Fitting an antibody to a BMC domain protein

An arginine on a loop stood out at this site on a BMC domain-containing protein from Chloroflexota, held by both acidic and aromatic side chains of the starting antibody Fv. Beside it ran a helical stretch mixing hydrophobic and charged residues. All the structures and binding outcomes here came from computation, and none was measured.

Target: MKGEQIMARTVGIIESRSLVDLMEATDRASKSADVRFVRYERIGEGRVATVMEGDIANLQIALEAARNGHHENGISTRLLTNVDPGLLGVFGLPGGKPWRW

Starting Fv: VH: DVQLQESGPSLVKPSQTLSLTCSVTGDSVTSRVWSWIRKFPGNRLEYMGYVDISGDPYYNPSLKSRISITRDTSKNQYYLDLNSVTTEDTATYYCANGSLSYWGQGTLVTVSA VL: DIVLTQSPATLSVTPGNSVSLSCRASQSISDGLHWYQQKSHESPRLLIKFASELVSGIPSRFSGSGSGTDFTLSINSVETEDFGMYFCQQDYELPFTFGGGTKLEIK

The two are predicted to dock like this:
Amino acid sequence: MKGEQIMARTVGIIESRSLVDLMEATDRASKSADVRFVRYERIGEGRVATVMEGDIANLQIALEAARNGHHENGISTRLLTNVDPGLLGVFGLPGGKPWRW
Amino acid sequence: DVQLQESGPSLVKPSQTLSLTCSVTGDSVTSRVWSWIRKFPGNRLEYMGYVDISGDPYYNPSLKSRISITRDTSKNQYYLDLNSVTTEDTATYYCANGSLSYWGQGTLVTVSA
Amino acid sequence: DIVLTQSPATLSVTPGNSVSLSCRASQSISDGLHWYQQKSHESPRLLIKFASELVSGIPSRFSGSGSGTDFTLSINSVETEDFGMYFCQQDYELPFTFGGGTKLEIK
Repeated sequence: MKGEQIMARTVGIIESRSLVDLMEATDRASKSADVRFVRYERIGEGRVATVMEGDIANLQIALEAARNGHHENGISTRLLTNVDPGLLGVFGLPGGKPWRW
Repeated sequence: DVQLQESGPSLVKPSQTLSLTCSVTGDSVTSRVWSWIRKFPGNRLEYMGYVDISGDPYYNPSLKSRISITRDTSKNQYYLDLNSVTTEDTATYYCANGSLSYWGQGTLVTVSA
Repeated sequence: DIVLTQSPATLSVTPGNSVSLSCRASQSISDGLHWYQQKSHESPRLLIKFASELVSGIPSRFSGSGSGTDFTLSINSVETEDFGMYFCQQDYELPFTFGGGTKLEIK
């Protein structure tokens, strides 16, 4: 297997209702495992999200760390495996436009 | 269990730099986003900015050329510097966490000749 | 910047009566609106987060409602310790902003 565009993409999502809580959770995730911050997203209903990529094992560690802060802050996480290359722009992966604050 | 306390001078002369310290106990200054807020006479509140977990600041654009927010991890403190003050900077200054759920007691700073 | 407009500026009430305070945002902020109480010589105290979530330790006579641009803080059966200033605050986007406040005073 080779070809940089064929590798399976696994994406981690950290969601919150608060920008600050999301930034704190994202920092915990980034320090806990070898994962790459992709971008922040505004995902409707007043919610914000961090998009990260990495291998499944590292993302599981990172997402656990994200949840392992102050539970009252409502951090939730999601792991998406086998992300279609055509969807990478939606998550701000190479080829997409990053959303900024 | 998080406690914040502001310290610094209560009187600053125009054109000088207003410098305040926030001492954090019950948590590490590196574990949260930390904010500065001020309240003017007449009850108007203004969010001034924050320092994030990586030590990078955000500044309200209304203050961007005059404000600096920094931290000292060994002292568990973070700081506000506001340059070139005028009497319009007279306010009560608060430190708070990023979500604004924990606040210091506030310190009144008067800018006067 | 998102402007939060609070009304009325002053609300006079007899203890035991109920009141509602208004906060209106200049654009939709979904439920990114929080309510604070500030008494003289004290720091702000968070009462309600995310428009309607009562903070632990706050009396149940306080409640919040609204989404988008129109938000209400309600106090059922006002008590004497409730008099003071009330502020709304948004964290939907930076810079975070506060409303101008409503003073709740004894009639």

Numbering is sequential along each chain. Antibody residues are marked HC (heavy chain) or LC (light chain), and unmarked residues belong to the target.

At the start, that arginine, Arg17, formed salt bridges with LC Asp31 and LC Glu53 and lay against LC Phe50. The light chain also reached Val20, Arg42, Glu45 and Gly46, while the heavy chain covered the helix from Val20 to Asp27 and touched His70. Each candidate made one swap in the baseline, the best design up to that point.

1. Swapping LC aspartate 91 to glycine was predicted to make the antibody a looser partner. This CDR-L3 aspartate had only grazed Ser18 and Leu19, yet without it the complex could not be modelled with confidence. It may have supported the shape of its loop, which a flexible glycine would do poorly.

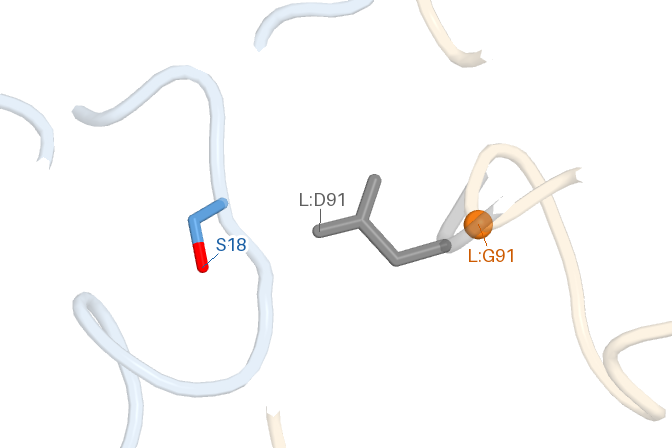
LC aspartate 91 to glycine near Ser18, with the old side chain gray, the new one orange and target residues blue. Each close-up shows one of several predicted models, with close polar atoms joined by dashes; the text follows the consensus of the predictions, so the two can differ.

2. HC serine 99 to arginine came out ahead of the baseline in predicted binding. The short CDR-H3 serine had hardly reached Val20 and Asp21, whereas arginine packed against both and formed a salt bridge with Asp21. A long side chain with a polar tip seemed to suit this pairing of hydrophobic and acidic neighbors. HC Arg99 was carried forward.

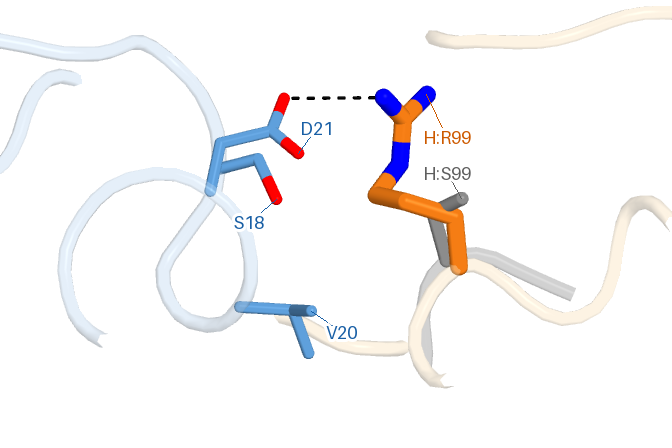
HC serine 99 to arginine, with Ser18, Val20 and Asp21.

3. With HC tyrosine 50 swapped to arginine, modelled association was strongly disfavored. The CDR-H2 tyrosine had rested on Met23, and the candidate had no reliable docking position. An aromatic ring is a natural partner for methionine, and a flexible, charged group was probably a poor substitute on that hydrophobic spot.

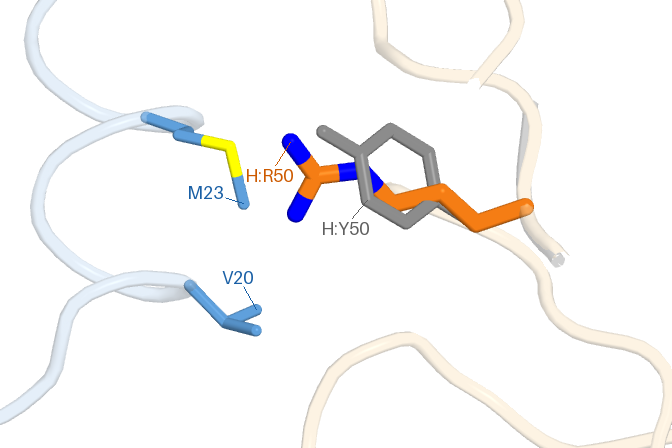
HC tyrosine 50 to arginine, laid onto the earlier design's pose near Val20 and Met23.

4. For HC arginine 99 to glutamine, predicted binding strength held about steady. Glutamine gave up the salt bridge but stayed against Val20 and hydrogen-bonded to Asp21 and Glu24, while HC Val33 gained contact with Met23. A positive charge was apparently optional if the side chain could still pack and offer hydrogen bonds. The baseline kept arginine.

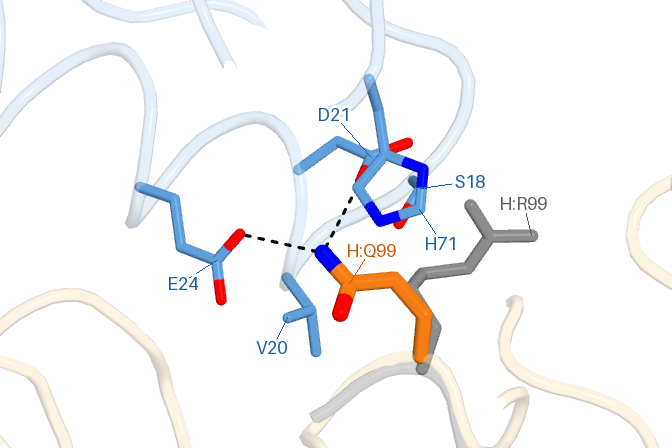
HC arginine 99 to glutamine, with Ser18, Val20, Asp21, Glu24 and His71.

5. Computationally, the candidate carrying HC isoleucine 53 to arginine bound more favorably than the baseline. Like isoleucine, the new CDR-H2 residue packed on Glu24 and Asp27, but it added a salt bridge to Asp27, packing on Arg28 and a backbone hydrogen bond with Lys31. A polar partner for this acidic patch seemed to outweigh both the nearby positive charges of Arg28 and Lys31 and the loss of LC Leu94's contact with Leu19. HC Arg53 joined the baseline.

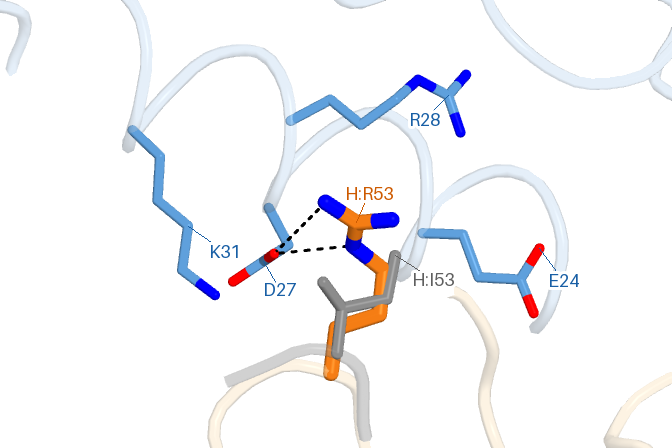
HC isoleucine 53 to arginine, with Glu24, Asp27, Arg28 and Lys31.

6. Changing HC arginine 99 to asparagine gave the target a much looser predicted partner. Arginine had been lying against Ser18, Val20 and Asp21; asparagine managed only a hydrogen bond to Asp21, with no salt bridge. Since glutamine, just one carbon longer, had been tolerated, reach looked more important than charge. Both short residues seen here, serine and asparagine, failed to pack on Val20.

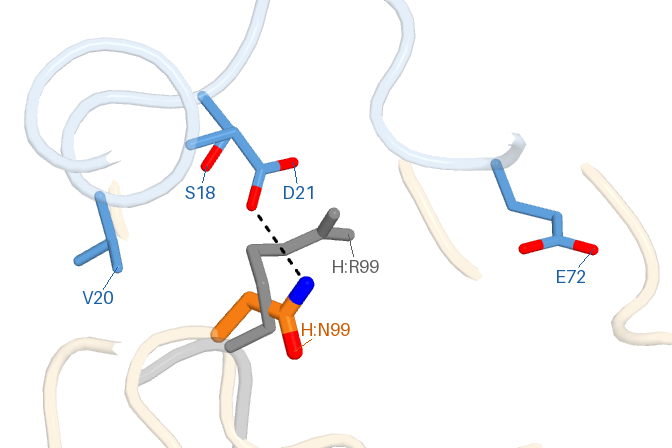
HC arginine 99 to asparagine, with Ser18, Val20, Asp21 and Glu72.

7. LC phenylalanine 96 to tryptophan fell behind the baseline in the predictions. Either ring packed on Val20 from CDR-L3, but with tryptophan, HC Arg53 lost contact with Arg28 and LC Ser30 lost its hydrogen bond to the Gly46 backbone. The larger ring may have nudged the antibody out of position without gaining anything in return.

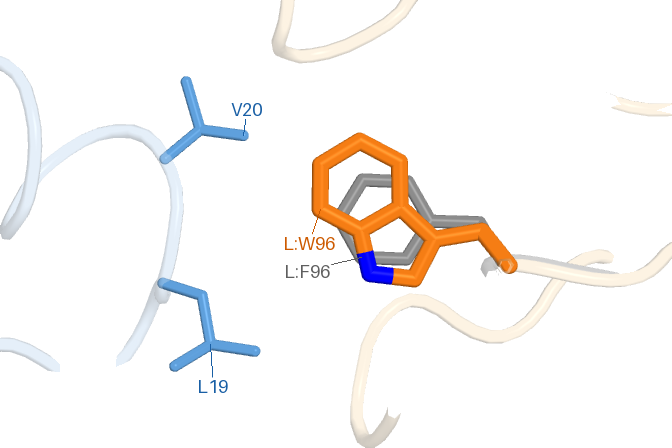
LC phenylalanine 96 to tryptophan, with Leu19 and Val20.

8. With LC tyrosine 92 swapped to phenylalanine, computed association was on par with the baseline. This CDR-L3 position kept its packing and backbone hydrogen bond with Arg42, on a target strand, and now touched Gly46 too. The ring and main chain seemed to do the work, leaving the hydroxyl dispensable. Tyrosine stayed.

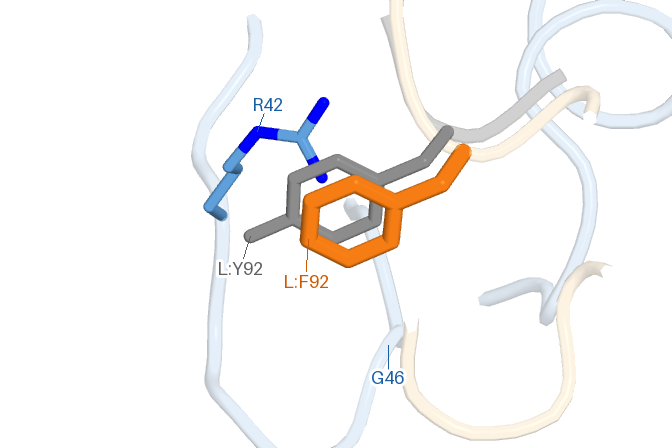
LC tyrosine 92 to phenylalanine, with Arg42 and Gly46.

9. For LC serine 30 to aspartate, modelled binding persisted at about the same strength. The CDR-L1 serine had hydrogen-bonded to the backbone of Glu45 and Gly46; aspartate bonded only to Gly46 but also packed against it. Either small polar residue appeared adequate beside this loop, and serine was retained.

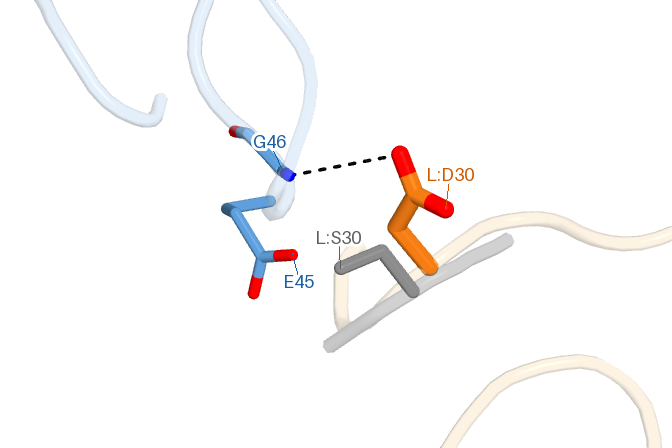
LC serine 30 to aspartate, with Glu45 and Gly46.

10. The candidate with HC aspartate 27 to histidine was computed to bind less favorably than the baseline. Both residues merely brushed His70 from CDR-H1. Elsewhere, LC Tyr92 gained packing on Gly46, while HC Arg53 left Arg28 and LC Ser30 lost its bond to Gly46. These distant shifts did not clearly explain the decline.

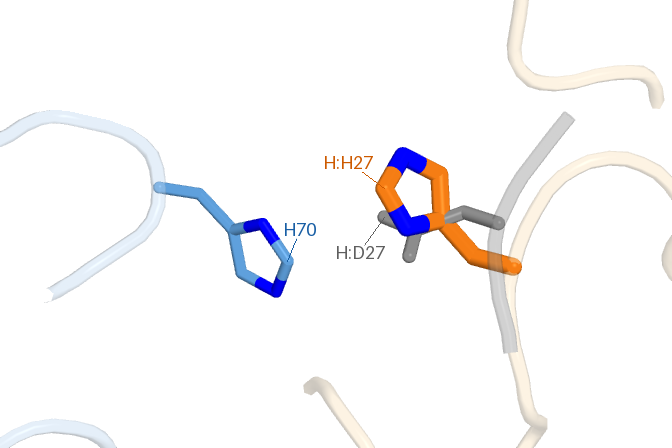
HC aspartate 27 to histidine, beside His70.

11. Swapping HC arginine 53 to glutamine left the antibody an essentially unchanged partner in the predictions. Glutamine still packed on Glu24 and Asp27 and hydrogen-bonded to the Met23 backbone, giving up the salt bridge but also the like-charge encounter with Arg28 and Lys31. Neighbors rearranged: among other shifts, HC Thr30 took over the backbone bond with Lys31, and HC Ser54 lost its bond to Asp27. Length and polarity, which both residues offered, probably explained the advantage over isoleucine. Arginine remained.

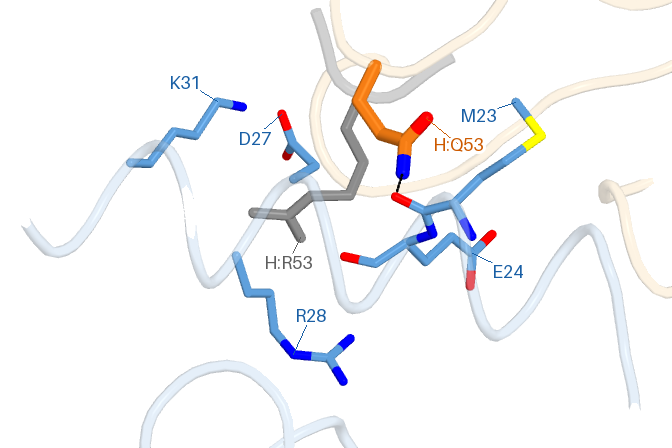
HC arginine 53 to glutamine, with Met23, Glu24, Asp27, Arg28 and Lys31.

12. LC aspartate 91 to tyrosine was predicted to be far worse than the baseline. Where aspartate had sat lightly by Ser18 and Leu19, the bulky ring left no trustworthy model of the complex. With glycine also disfavored, aspartate's particular size or polarity seemed to matter, though its faint target contacts could not say why.

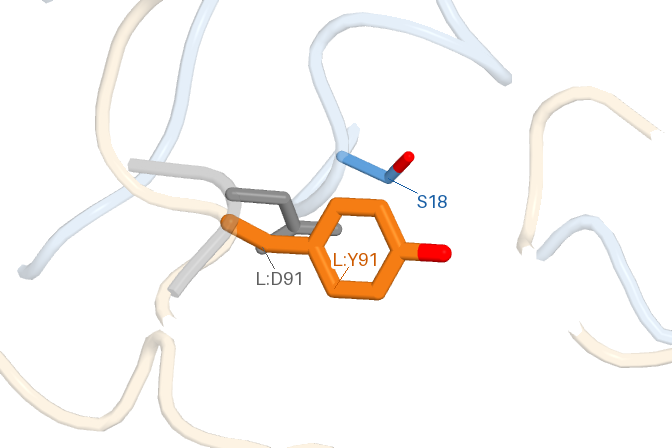
LC aspartate 91 to tyrosine, overlaid on the earlier design's pose near Ser18.

13. With LC glycine 32 swapped to isoleucine, predicted association was favored over the baseline. Glycine had made no lasting target contact from CDR-L1, while isoleucine packed against Arg17 and Gly46. It likely filled an empty space, since both the carbon stem of an arginine and the exposed backbone of a glycine can accept nonpolar packing. HC Arg53 lost its backbone bond with Lys31, but LC Ile32 was carried forward.

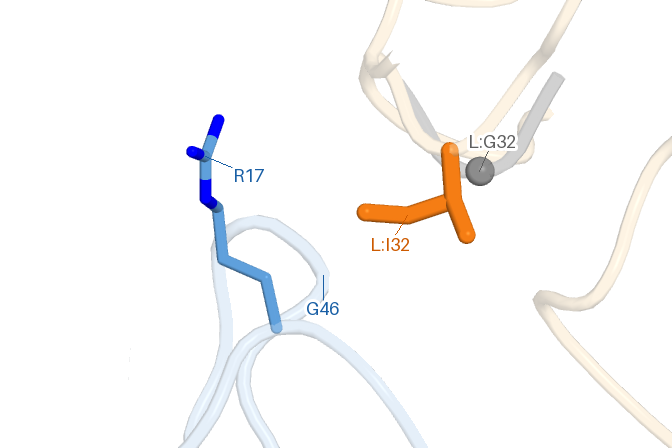
LC glycine 32 to isoleucine, with Arg17 and Gly46.

14. For LC valine 55 to glutamine, the expected strength of binding stayed about level. Neither residue made steady contact with the target from this CDR-L2 position, which probably explained the indifference. HC Arg53 regained its backbone bond with Lys31, to no evident benefit, and valine was kept.

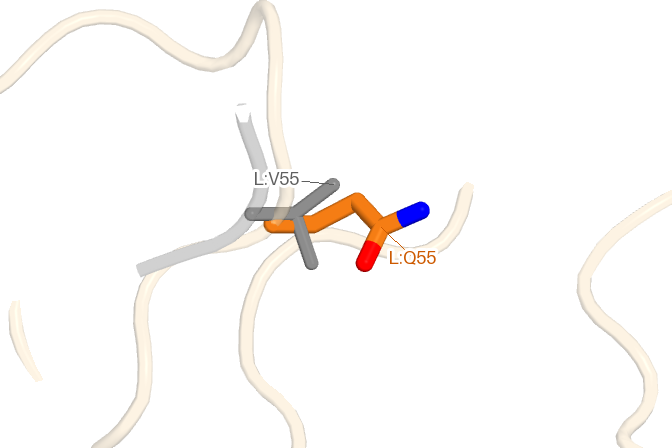
LC valine 55 to glutamine, with no target residue close enough to draw.

15. In the models, the candidate with HC valine 33 to isoleucine bound comparably to the baseline. It preserved this CDR-H1 position's packing on Val20 and Glu24 and its backbone hydrogen bond with Glu24, and extended to Met23. LC Ser30 meanwhile moved its bond from Gly46 to Glu45. Valine apparently covered enough of the helix already, and it stayed.

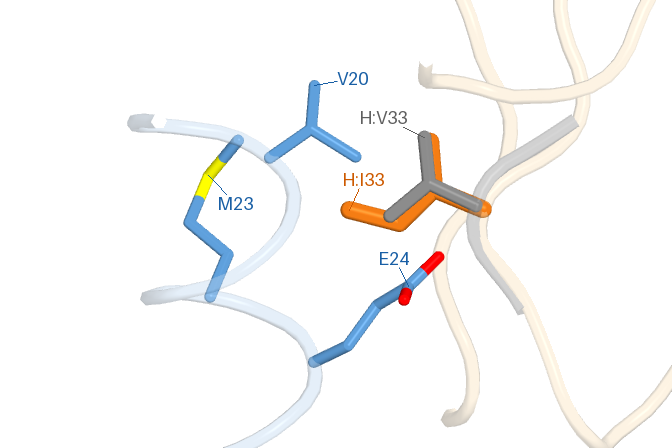
HC valine 33 to isoleucine, with Val20, Met23 and Glu24.

16. Replacing LC isoleucine 32 with tryptophan was predicted to make a far looser partner. Isoleucine's packing on Arg17 and Gly46 gave way to a complex whose arrangement was uncertain. The space that glycine had left empty and isoleucine had filled was probably too small for a double ring.

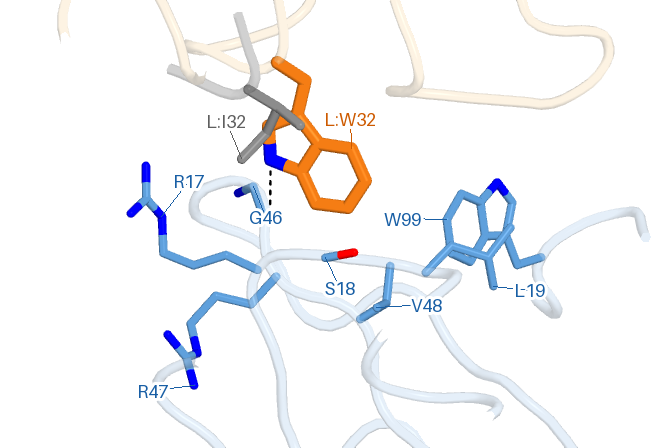
LC isoleucine 32 to tryptophan, with Arg17, Ser18, Leu19, Gly46, Arg47, Val48 and Trp99.

17. LC phenylalanine 96 to leucine landed far below the baseline in computed binding. Phenylalanine had packed on Val20, and with leucine no dependable binding geometry emerged. Taken with the tryptophan result, this suggested that hydrophobicity alone was insufficient and that the position needed the size and flat shape of a phenyl ring.

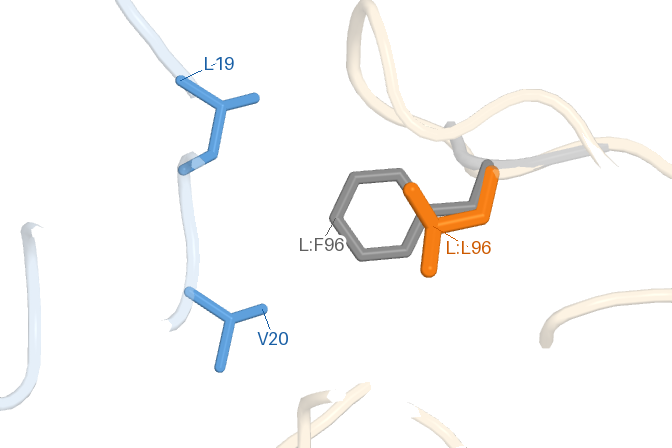
LC phenylalanine 96 to leucine, placed on the earlier design's pose near Leu19 and Val20.

The best design overall was candidate 13, combining HC serine 99 to arginine, HC isoleucine 53 to arginine and LC glycine 32 to isoleucine. It was predicted to bind far better than the starting Fv, with a confidently modelled interface.

Final Fv: VH: DVQLQESGPSLVKPSQTLSLTCSVTGDSVTSRVWSWIRKFPGNRLEYMGYVDRSGDPYYNPSLKSRISITRDTSKNQYYLDLNSVTTEDTATYYCANGRLSYWGQGTLVTVSA VL: DIVLTQSPATLSVTPGNSVSLSCRASQSISDILHWYQQKSHESPRLLIKFASELVSGIPSRFSGSGSGTDFTLSINSVETEDFGMYFCQQDYELPFTFGGGTKLEIK

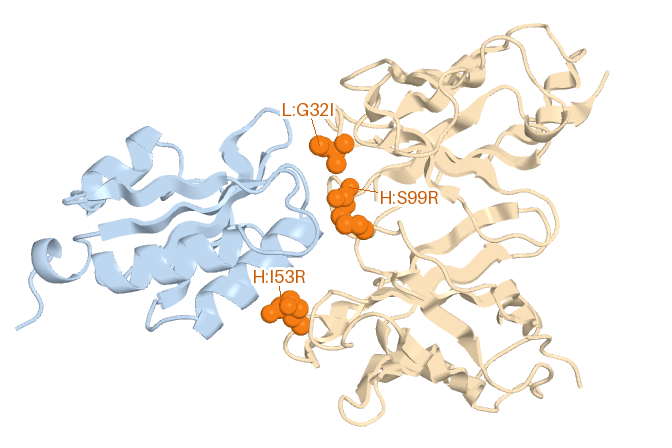
The whole final complex, with the target pale blue, the binder pale orange and side chains that differ from the start as orange spheres.

Along the target's helix, the predictions favored long polar side chains facing the acidic residues: HC 99 at Val20 and Asp21, and HC 53 at Glu24 and Asp27. Arginine and glutamine served about equally at each. For the hydrophobic part, they favored HC Tyr50 on Met23, LC Phe96 on Val20, and valine or isoleucine at HC 33.

Beyond the helix, they favored a medium-sized hydrophobic residue at LC 32 against Arg17 and Gly46, and accepted either ring tried at LC 92 and either small polar residue at LC 30. LC Asp31, LC Phe50 and LC Glu53 still held Arg17, though no swap tested them.

The predictions argued against short side chains at HC 99, arginine at HC 50, tryptophan at LC 32, and a larger or smaller substitute at LC 96. They also favored leaving LC Asp91 and HC Asp27 in place, even though both hardly touched the target.